User: The target is a GNAT family N-acetyltransferase from Nisaea, or possibly one domain of it, and the design is a 64-residue minibinder.

Target: MTAESPDVFVRPVSEDDAAEIVLLLNRIIDAKTYTAMNELMSVADQRHFIRTLPERAVYLAALDGQSGKLLGVQDCLPDKENGAHCDISTFVSLDVFRKGVGSALFERMIAYTSQFGYRQIRAVIRSTNMQALAFYRAAGFRLGRPSNGKTEAVYLLTD

Starting design: PTEEERRIYKKIILVLMIAELFFMYRLNKLYFEGKPKNEEEIKIIKKIIAKLQALIIKYEKLAN

Here is the predicted structure of the unmutated complex.
Amino acid sequence: MTAESPDVFVRPVSEDDAAEIVLLLNRIIDAKTYTAMNELMSVADQRHFIRTLPERAVYLAALDGQSGKLLGVQDCLPDKENGAHCDISTFVSLDVFRKGVGSALFERMIAYTSQFGYRQIRAVIRSTNMQALAFYRAAGFRLGRPSNGKTEAVYLLTD
Amino acid sequence: PTEEERRIYKKIILVLMIAELFFMYRLNKLYFEGKPKNEEEIKIIKKIIAKLQALIIKYEKLAN
């Protein structure tokens, strides 16, 4: 068999993914030593988020190509004040970190955001989250100086 | 594949990706409305999305 499913399969999130997304996000929250972590997310909250995505939003799931297990999610939401800008969030399972899941998500996200006419993608990251900072830097984001515990990273979309 | 064939396959994949996203948004809107009469349309859209996903996988393999 020379034609196999990819190791990481990326597709848009559907409402049917909500329970598995919640499990992934809550494990990330539990595993981190963040002092300001939010409440655990409910399945109803995730369904509402998916159902109410704004126009031109992109929400992607990365799945294990063999098992179908959810490995990560990534979303880009339009900036309310500047339609040429969007804000990105990336969440990858700690079990499979460095399996290229974040890169697979972002490669697909660039295609969507470019097609939708965005000129800039912005991430806002806790300045102590060294893994996330390293991810965005490696993906080609320019990191700003830390301010109020947060670091902004900017990716410019070009032709 | 040749370089030109790879370019063509990548363009096809992009069109399929945009279509998949459109149908996913429509699916999410039908779920948000929550009307029982939407159930048949939801089933149809899920089938369309599955076919688009299979086509994307096919053309990704051809592009490699």

How does the binder sit?

Reply: Its first helix makes most of the contacts. Binder Met17, Ile18 and Leu21 gather around target Tyr112, with Leu21 also reaching Pro12 and Phe116. Further along, the helix passes the target's Pro12 to Glu15 stretch and Arg51. The second helix adds salt bridges from binder Lys46 to target Asp16 and from binder Glu60 to target Arg108. All structures and binding effects here are computed, and none is measured.

User: In the first step, binder Tyr25, which hydrogen-bonds to the backbone of target Ala57, changes. Would Tyr25→Lys disrupt binding?

Reply: No, it is predicted to enhance binding, and this becomes the best design so far. Lys25 bonds to the backbone of target Glu55 instead, while binder Asn28 gains a bond to the Glu15 backbone. A flexible, positively charged side chain probably suits the loop's carbonyl oxygens.

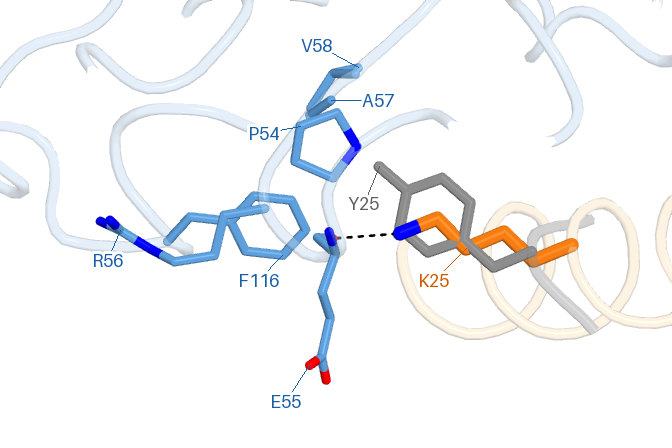
Tyr25→Lys beside target Glu55 and Ala57, with the old side chain gray, the new one orange and target residues blue. Dashes in these pictures mark polar contacts in a single prediction; some don't hold up in repeat predictions, and the text doesn't count them.

User: Binder Met24 lies against target Pro12, Val13 and Ser14, and Phe32 against Arg51. Is the variant with Met24→Phe and Phe32→Asp a weaker or stronger partner?

Reply: Stronger, the prediction suggests, so both join Lys25 in the best design so far. Phe24 covers target Arg11, Pro12 and Ser14, plausibly because a flat ring fits well over proline. Asp32 stays against Arg51, though near the like-charged Glu15. This step cannot apportion the credit.

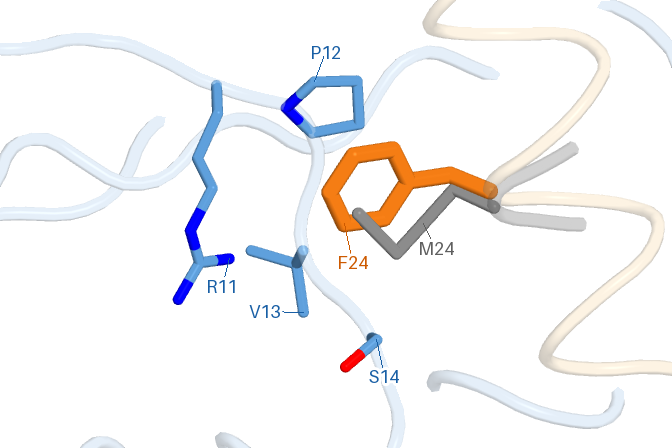
Met24→Phe with target Arg11, Pro12, Val13 and Ser14.

User: Take that new ring over target Arg11, Pro12 and Ser14. Is the interaction likely to be reinforced by Phe24→Gln?

Reply: No, it is likely undermined in the model, so Phe24 stays. Gln24 touches Pro12, Val13 and Ser14, as methionine did, but misses Arg11. The patch seems to prefer a broad nonpolar face to a polar amide.

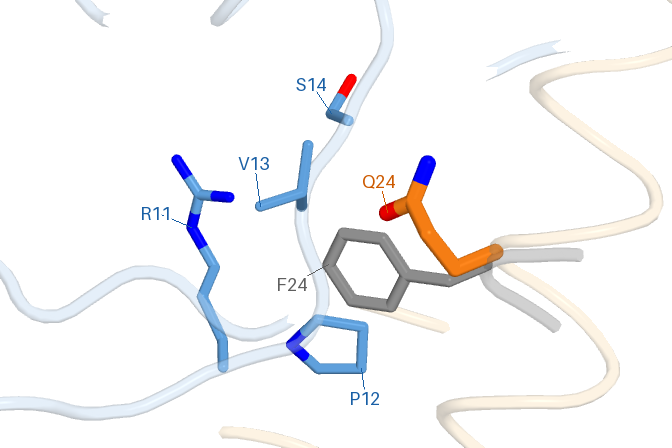
Phe24→Gln with target Arg11, Pro12, Val13 and Ser14.

User: Binder Met17 rests on target Arg108 and Tyr112, with a backbone hydrogen bond to the latter. Could Met17→Ser weaken the interaction?

Reply: Yes, the predicted weakening is large, and Met17 is retained. Ser17 keeps the bond and the contact with Tyr112 but no longer reaches Arg108. Serine is probably too small and polar to cover this surface.

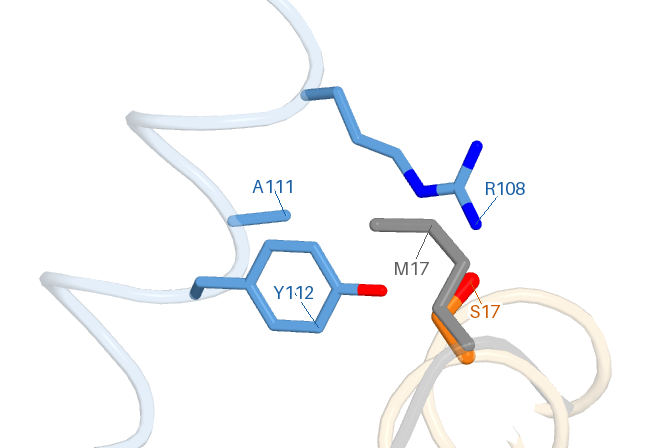
Met17→Ser near target Arg108, Ala111 and Tyr112.

User: Binder Lys25 bonds to the target's Glu55 backbone, while Tyr31 touches Glu15 and hydrogen-bonds to Asp16. Do Lys25→Tyr and Tyr31→Arg improve complementarity?

Reply: No, predicted binding worsens greatly, and neither is kept. Tyr25 returns to Ala57, and Arg31 forms a salt bridge with Asp16 but leaves Glu15. Undoing the first step probably accounts for some of the loss, and the new charge pair does not make up for it.

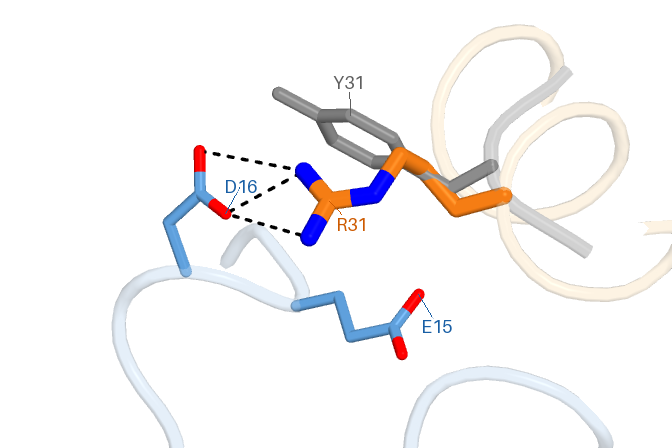
Tyr31→Arg beside target Glu15 and Asp16.

User: Binder Leu21 nestles among target Pro12, Tyr112 and Phe116, and Ile57 meets Pro6 and Phe9. Would Leu21→Val with Ile57→Leu disrupt binding?

Reply: Yes, severe disruption is predicted, and the pair is dropped. The binder cannot be placed reliably, so there are no new contacts to read. Valine may be too short for that hydrophobic cluster, though Leu57 could contribute.

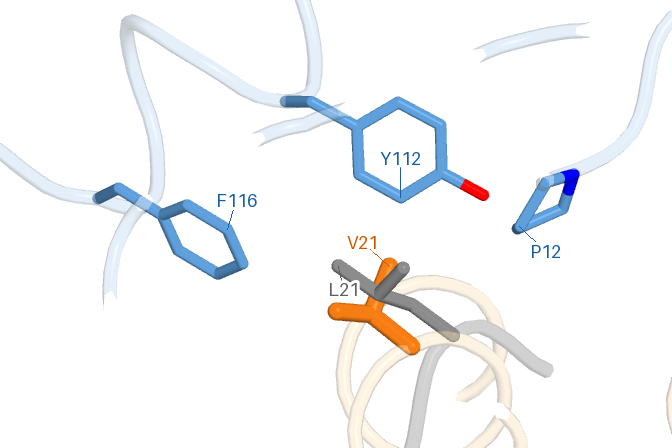
Leu21→Val among target Pro12, Tyr112 and Phe116.

User: Now Leu21→Val, in the same cluster, comes with Ile13→Met, where the binder has no consistent target contact. Weaker or stronger?

Reply: Much weaker, by prediction, so neither carries forward. The binder's position is again uncertain. Val21 is common to both pairs, making it the likelier cause, although it is never tested alone.

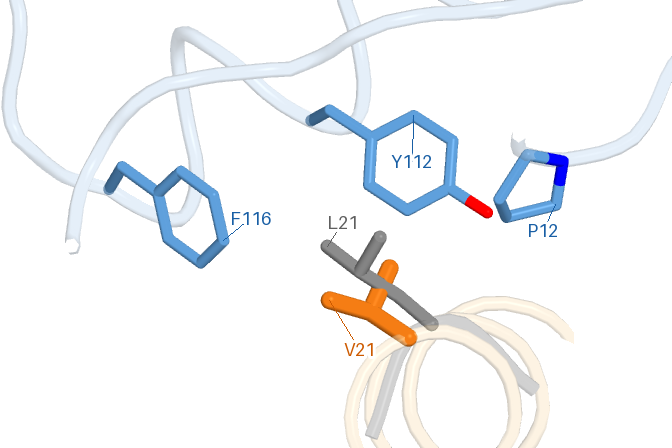
Leu21→Val with target Pro12, Tyr112 and Phe116.

User: Binder Asp32 touches target Arg51 and sits near Glu15. Is the interaction likely to be reinforced by Asp32→Glu?

Reply: No, it is likely left as is, according to the model, and Asp32 stays. Glu32 makes no lasting contact with the target. Perhaps losing Arg51 is offset by escaping Glu15, or perhaps this position matters little.

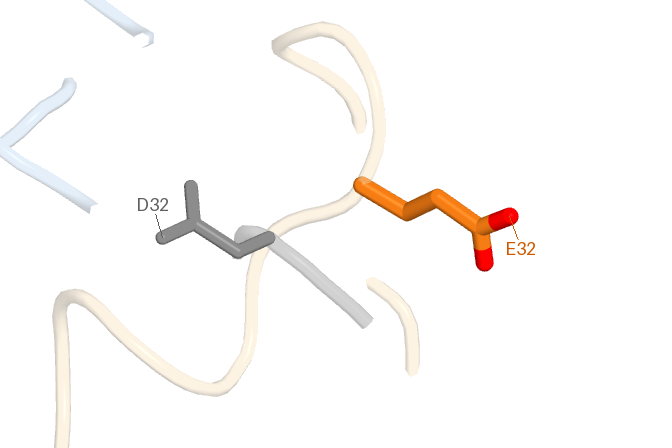
Asp32→Glu, with the old binder laid onto the new pose and no target residue close enough to draw.

User: Could Met17→Arg together with Asp32→Glu weaken the interaction? These are the binder residues on target Arg108 and Tyr112, and on Arg51, respectively.

Reply: Yes, it likely weakens it sharply in the prediction, and both are discarded. No dependable bound arrangement emerges. Since Glu32 alone changes little, Arg17 is the probable cause, putting a positive charge beside target Arg108.

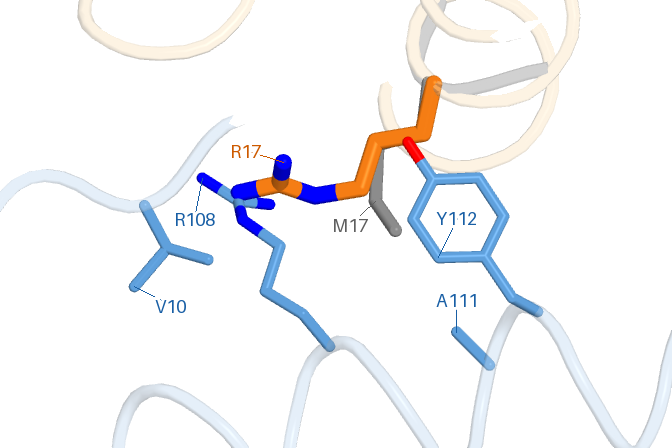
Met17→Arg laid onto the earlier pose, near target Arg108, Ala111 and Tyr112.

User: Binder Met17 still lies on target Arg108 and Tyr112, and Lys61 makes a salt bridge and a backbone hydrogen bond with target Glu4. Do Met17→Ile and Lys61→Arg improve complementarity?

Reply: Yes, computed binding improves, and both enter the best design so far. Ile17 preserves methionine's contacts, while Arg61 lets go of Glu4 without finding another regular partner. The contacts do not explain the gain. A less flexible hydrophobic side chain at 17 might help, but neither substitution is isolated.

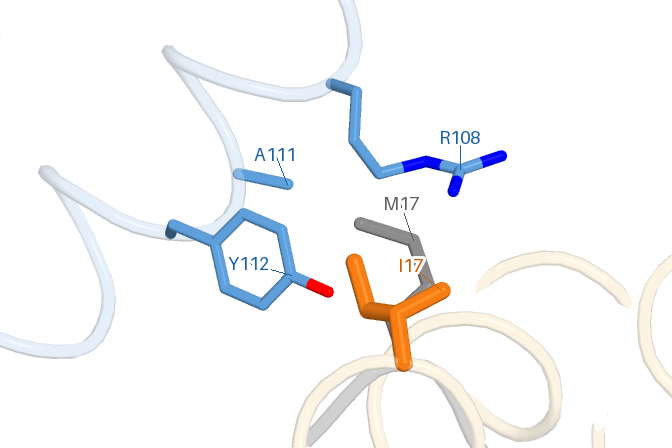
Met17→Ile near target Arg108, Ala111 and Tyr112.

User: Binder Phe24 covers target Arg11, Pro12 and Ser14, and Lys25 now bonds to the backbones of both Glu55 and Ala57. Would Phe24→Gln with Lys25→Tyr disrupt binding?

Reply: Yes, the model predicts heavy disruption, so Phe24 and Lys25 remain. It finds no convincing placement for the binder. Each incoming residue has already fared worse in its position, and the losses may compound.

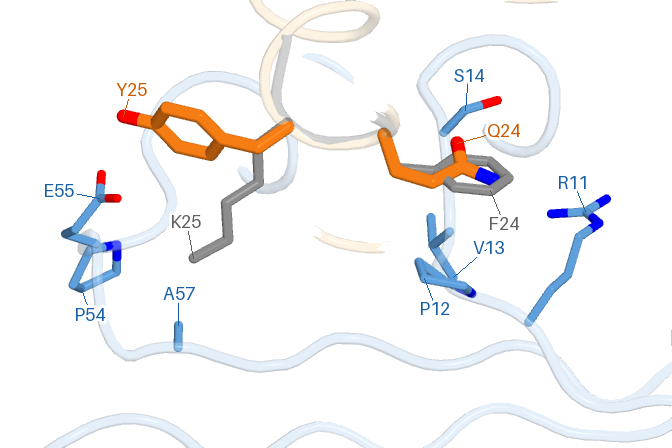
Lys25→Tyr and Phe24→Gln laid onto the earlier pose, near target Arg11 to Ser14, Glu55 and Ala57.

User: Binder Leu21 and Phe24 share target Pro12, with Leu21 also on Tyr112 and Phe116. Is the variant with Leu21→Ile and Phe24→Trp a weaker or stronger partner?

Reply: Far weaker, it appears from the prediction, and it is set aside. How it would sit is unresolved. Both newcomers are hydrophobic, so shape may be the issue: isoleucine branches closer to the backbone, and tryptophan needs more room. Either could be responsible.

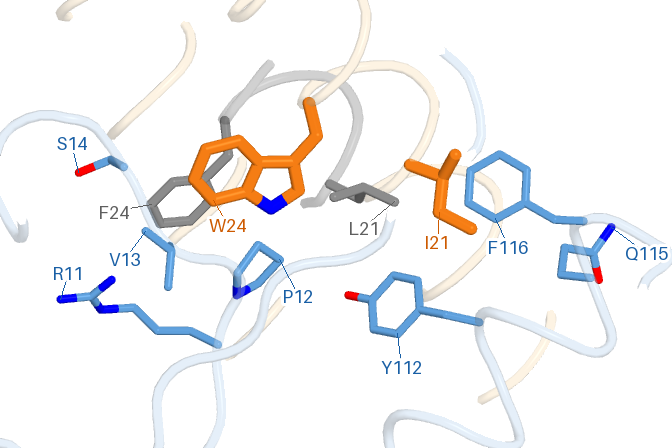
Phe24→Trp and Leu21→Ile near target Arg11 to Ser14, Tyr112 and Phe116.

User: Binder Asn28 hydrogen-bonds to the backbone of target Glu15, and Ile56 only grazes Arg108. Is the interaction likely to be reinforced by Asn28→Glu and Ile56→Tyr?

Reply: No, it is predicted to be badly undermined, and neither is adopted. The model cannot settle on a binding position. Glutamate lacks asparagine's hydrogen-bond donor and brings negative charge toward Glu15, which may hurt, as may the bulk of Tyr56.

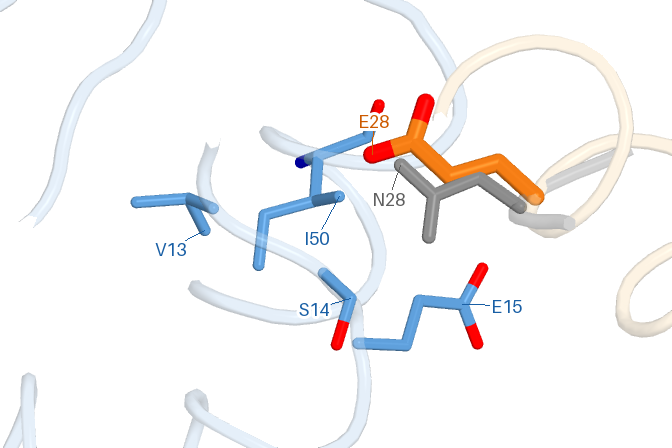
Asn28→Glu laid onto the earlier pose, near target Val13, Ser14, Glu15 and Ile50.

User: Binder Lys25 and Asn28 both bond to target backbone, the former at Glu55 and Ala57 and the latter at Glu15. Could Lys25→Val with Asn28→Met weaken the interaction?

Reply: Yes, a steep decline is expected, so the polar pair stays. The modelled complex is too uncertain to interpret, but neither new side chain could plausibly replace those hydrogen bonds.

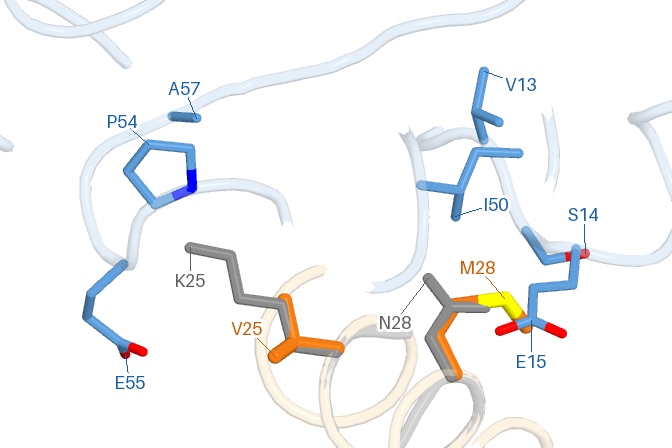
Lys25→Val and Asn28→Met laid onto the earlier pose, near target Glu15, Ile50, Glu55 and Ala57.

User: Binder Phe24 lies over target Arg11, Pro12 and Ser14, and Tyr31 against Glu15 and Asp16. Do Phe24→Asp and Tyr31→His improve complementarity?

Reply: No, modelled binding becomes much worse, and both are rejected. There is no trustworthy structure to inspect. Aspartate removes the nonpolar face at 24, echoing the glutamine result, and histidine may be too short to bond to Asp16.

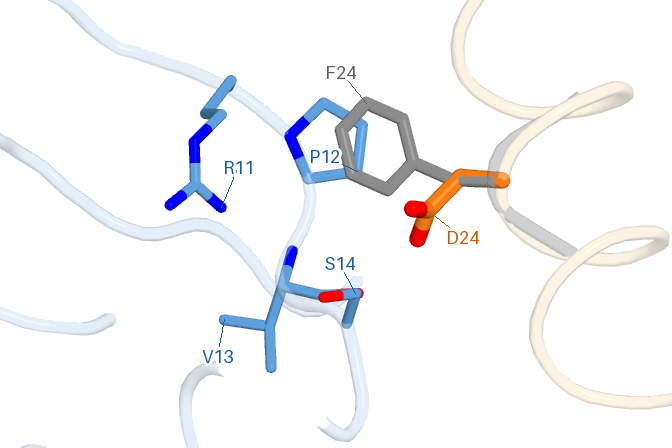
Phe24→Asp laid onto the earlier pose, near target Arg11, Pro12, Val13 and Ser14.

User: Binder Leu21 sits between target Pro12, Tyr112 and Phe116, and Gln53 touches Phe9. Would Leu21→Asn with Gln53→Glu disrupt binding?

Reply: Yes, the computed loss is large, and neither is kept. The binder lacks a well-defined position. An amide is probably a poor match for those rings, although the added charge at 53 may share the blame.

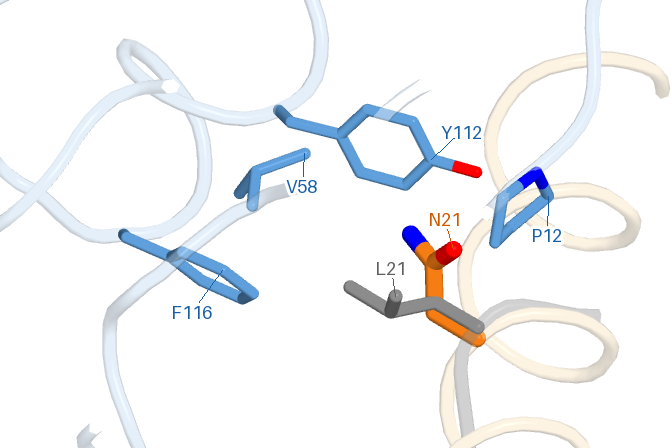
Leu21→Asn laid onto the earlier pose, near target Pro12, Val58, Tyr112 and Phe116.

User: Binder Ile17 contacts target Arg108 and Tyr112. Is the Ile17→Leu variant a weaker or stronger partner?

Reply: Apparently neither, in the prediction, so Ile17 remains. Leu17 makes the same contacts, including the backbone hydrogen bond to Tyr112. This site seems to care more about hydrophobic bulk than about where the side chain branches.

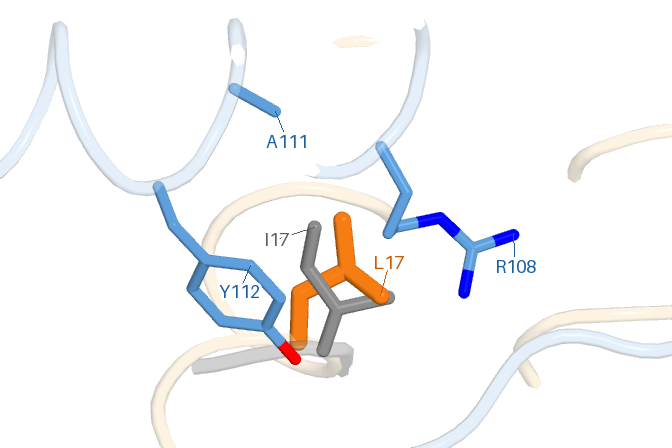
Ile17→Leu near target Arg108, Ala111 and Tyr112.

User: Binder Glu20 leans on target Pro12, and Lys46 pairs with Asp16. Is the interaction likely to be reinforced by Glu20→Asp and Lys46→Met?

Reply: No, the model has it greatly undermined, and the pair is left behind. The bound geometry is in doubt. Methionine cannot form the salt bridge, and aspartate may fall short of Pro12, but their effects cannot be separated.

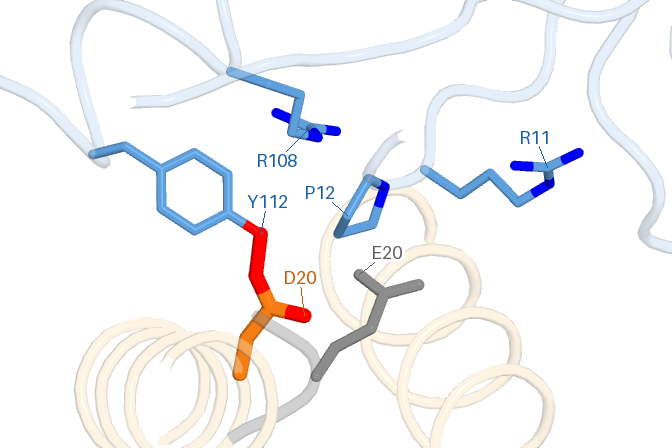
Glu20→Asp near target Arg11, Pro12, Arg108 and Tyr112.

User: Binder Leu14 brushes target Ala111 and Gln115, and Lys25 holds the backbones of Glu55 and Ala57. Could Leu14→Ala with Lys25→Leu weaken the interaction?

Reply: Yes, it is predicted to weaken considerably, so neither carries forward. Ala14 makes a backbone hydrogen bond to target Gln115 and binder Ile18 gains contact with Phe116, but Leu25 has no stable partner. Losing lysine's bonds to the loop is the likely cost, though Ala14 is not cleared.

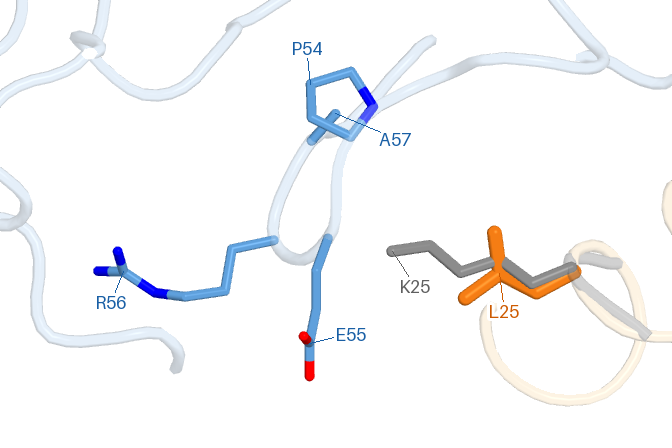
Lys25→Leu beside target Pro54, Glu55, Arg56 and Ala57.

User: Which design is best overall?

Reply: The one from step ten, carrying Met17→Ile, Met24→Phe, Tyr25→Lys, Phe32→Asp and Lys61→Arg. It is predicted to bind far better than the start, and its interface is modelled with confidence.

Final design: PTEEERRIYKKIILVLIIAELFFFKRLNKLYDEGKPKNEEEIKIIKKIIAKLQALIIKYERLAN

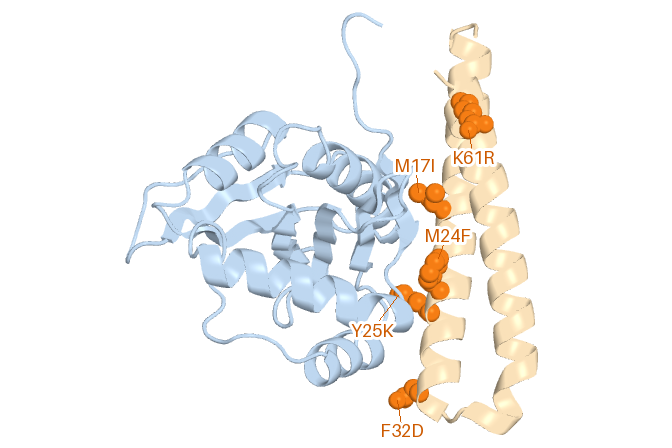
The final complex, with the target pale blue, the binder pale orange and side chains that differ from the start as orange spheres.

User: What does this target want from a binder?

Reply: The predictions favor a hydrophobic core on the first helix. That means isoleucine or leucine at binder position 17 against target Arg108 and Tyr112, Leu21 among Pro12, Tyr112 and Phe116, and Phe24 over Arg11, Pro12 and Ser14. Every variant replacing Leu21 fares far worse, though each carries a second substitution.

Beside that core, they favor hydrogen-bond donors, most clearly Lys25 for the backbone of target Glu55 and Ala57. Evidence from paired substitutions also supports keeping binder Asn28 for the Glu15 backbone, Tyr31 and Lys46 for Asp16, and Glu20 against Pro12. Binder Asp32 forms a salt bridge with target Arg51 in the final model, yet glutamate does about as well, and the contact from binder position 61 to Glu4 appears dispensable.

The predictions argue against serine or arginine at 17, polar replacements at 21 or 24, and trading the donors at 25 and 28 for nonpolar side chains.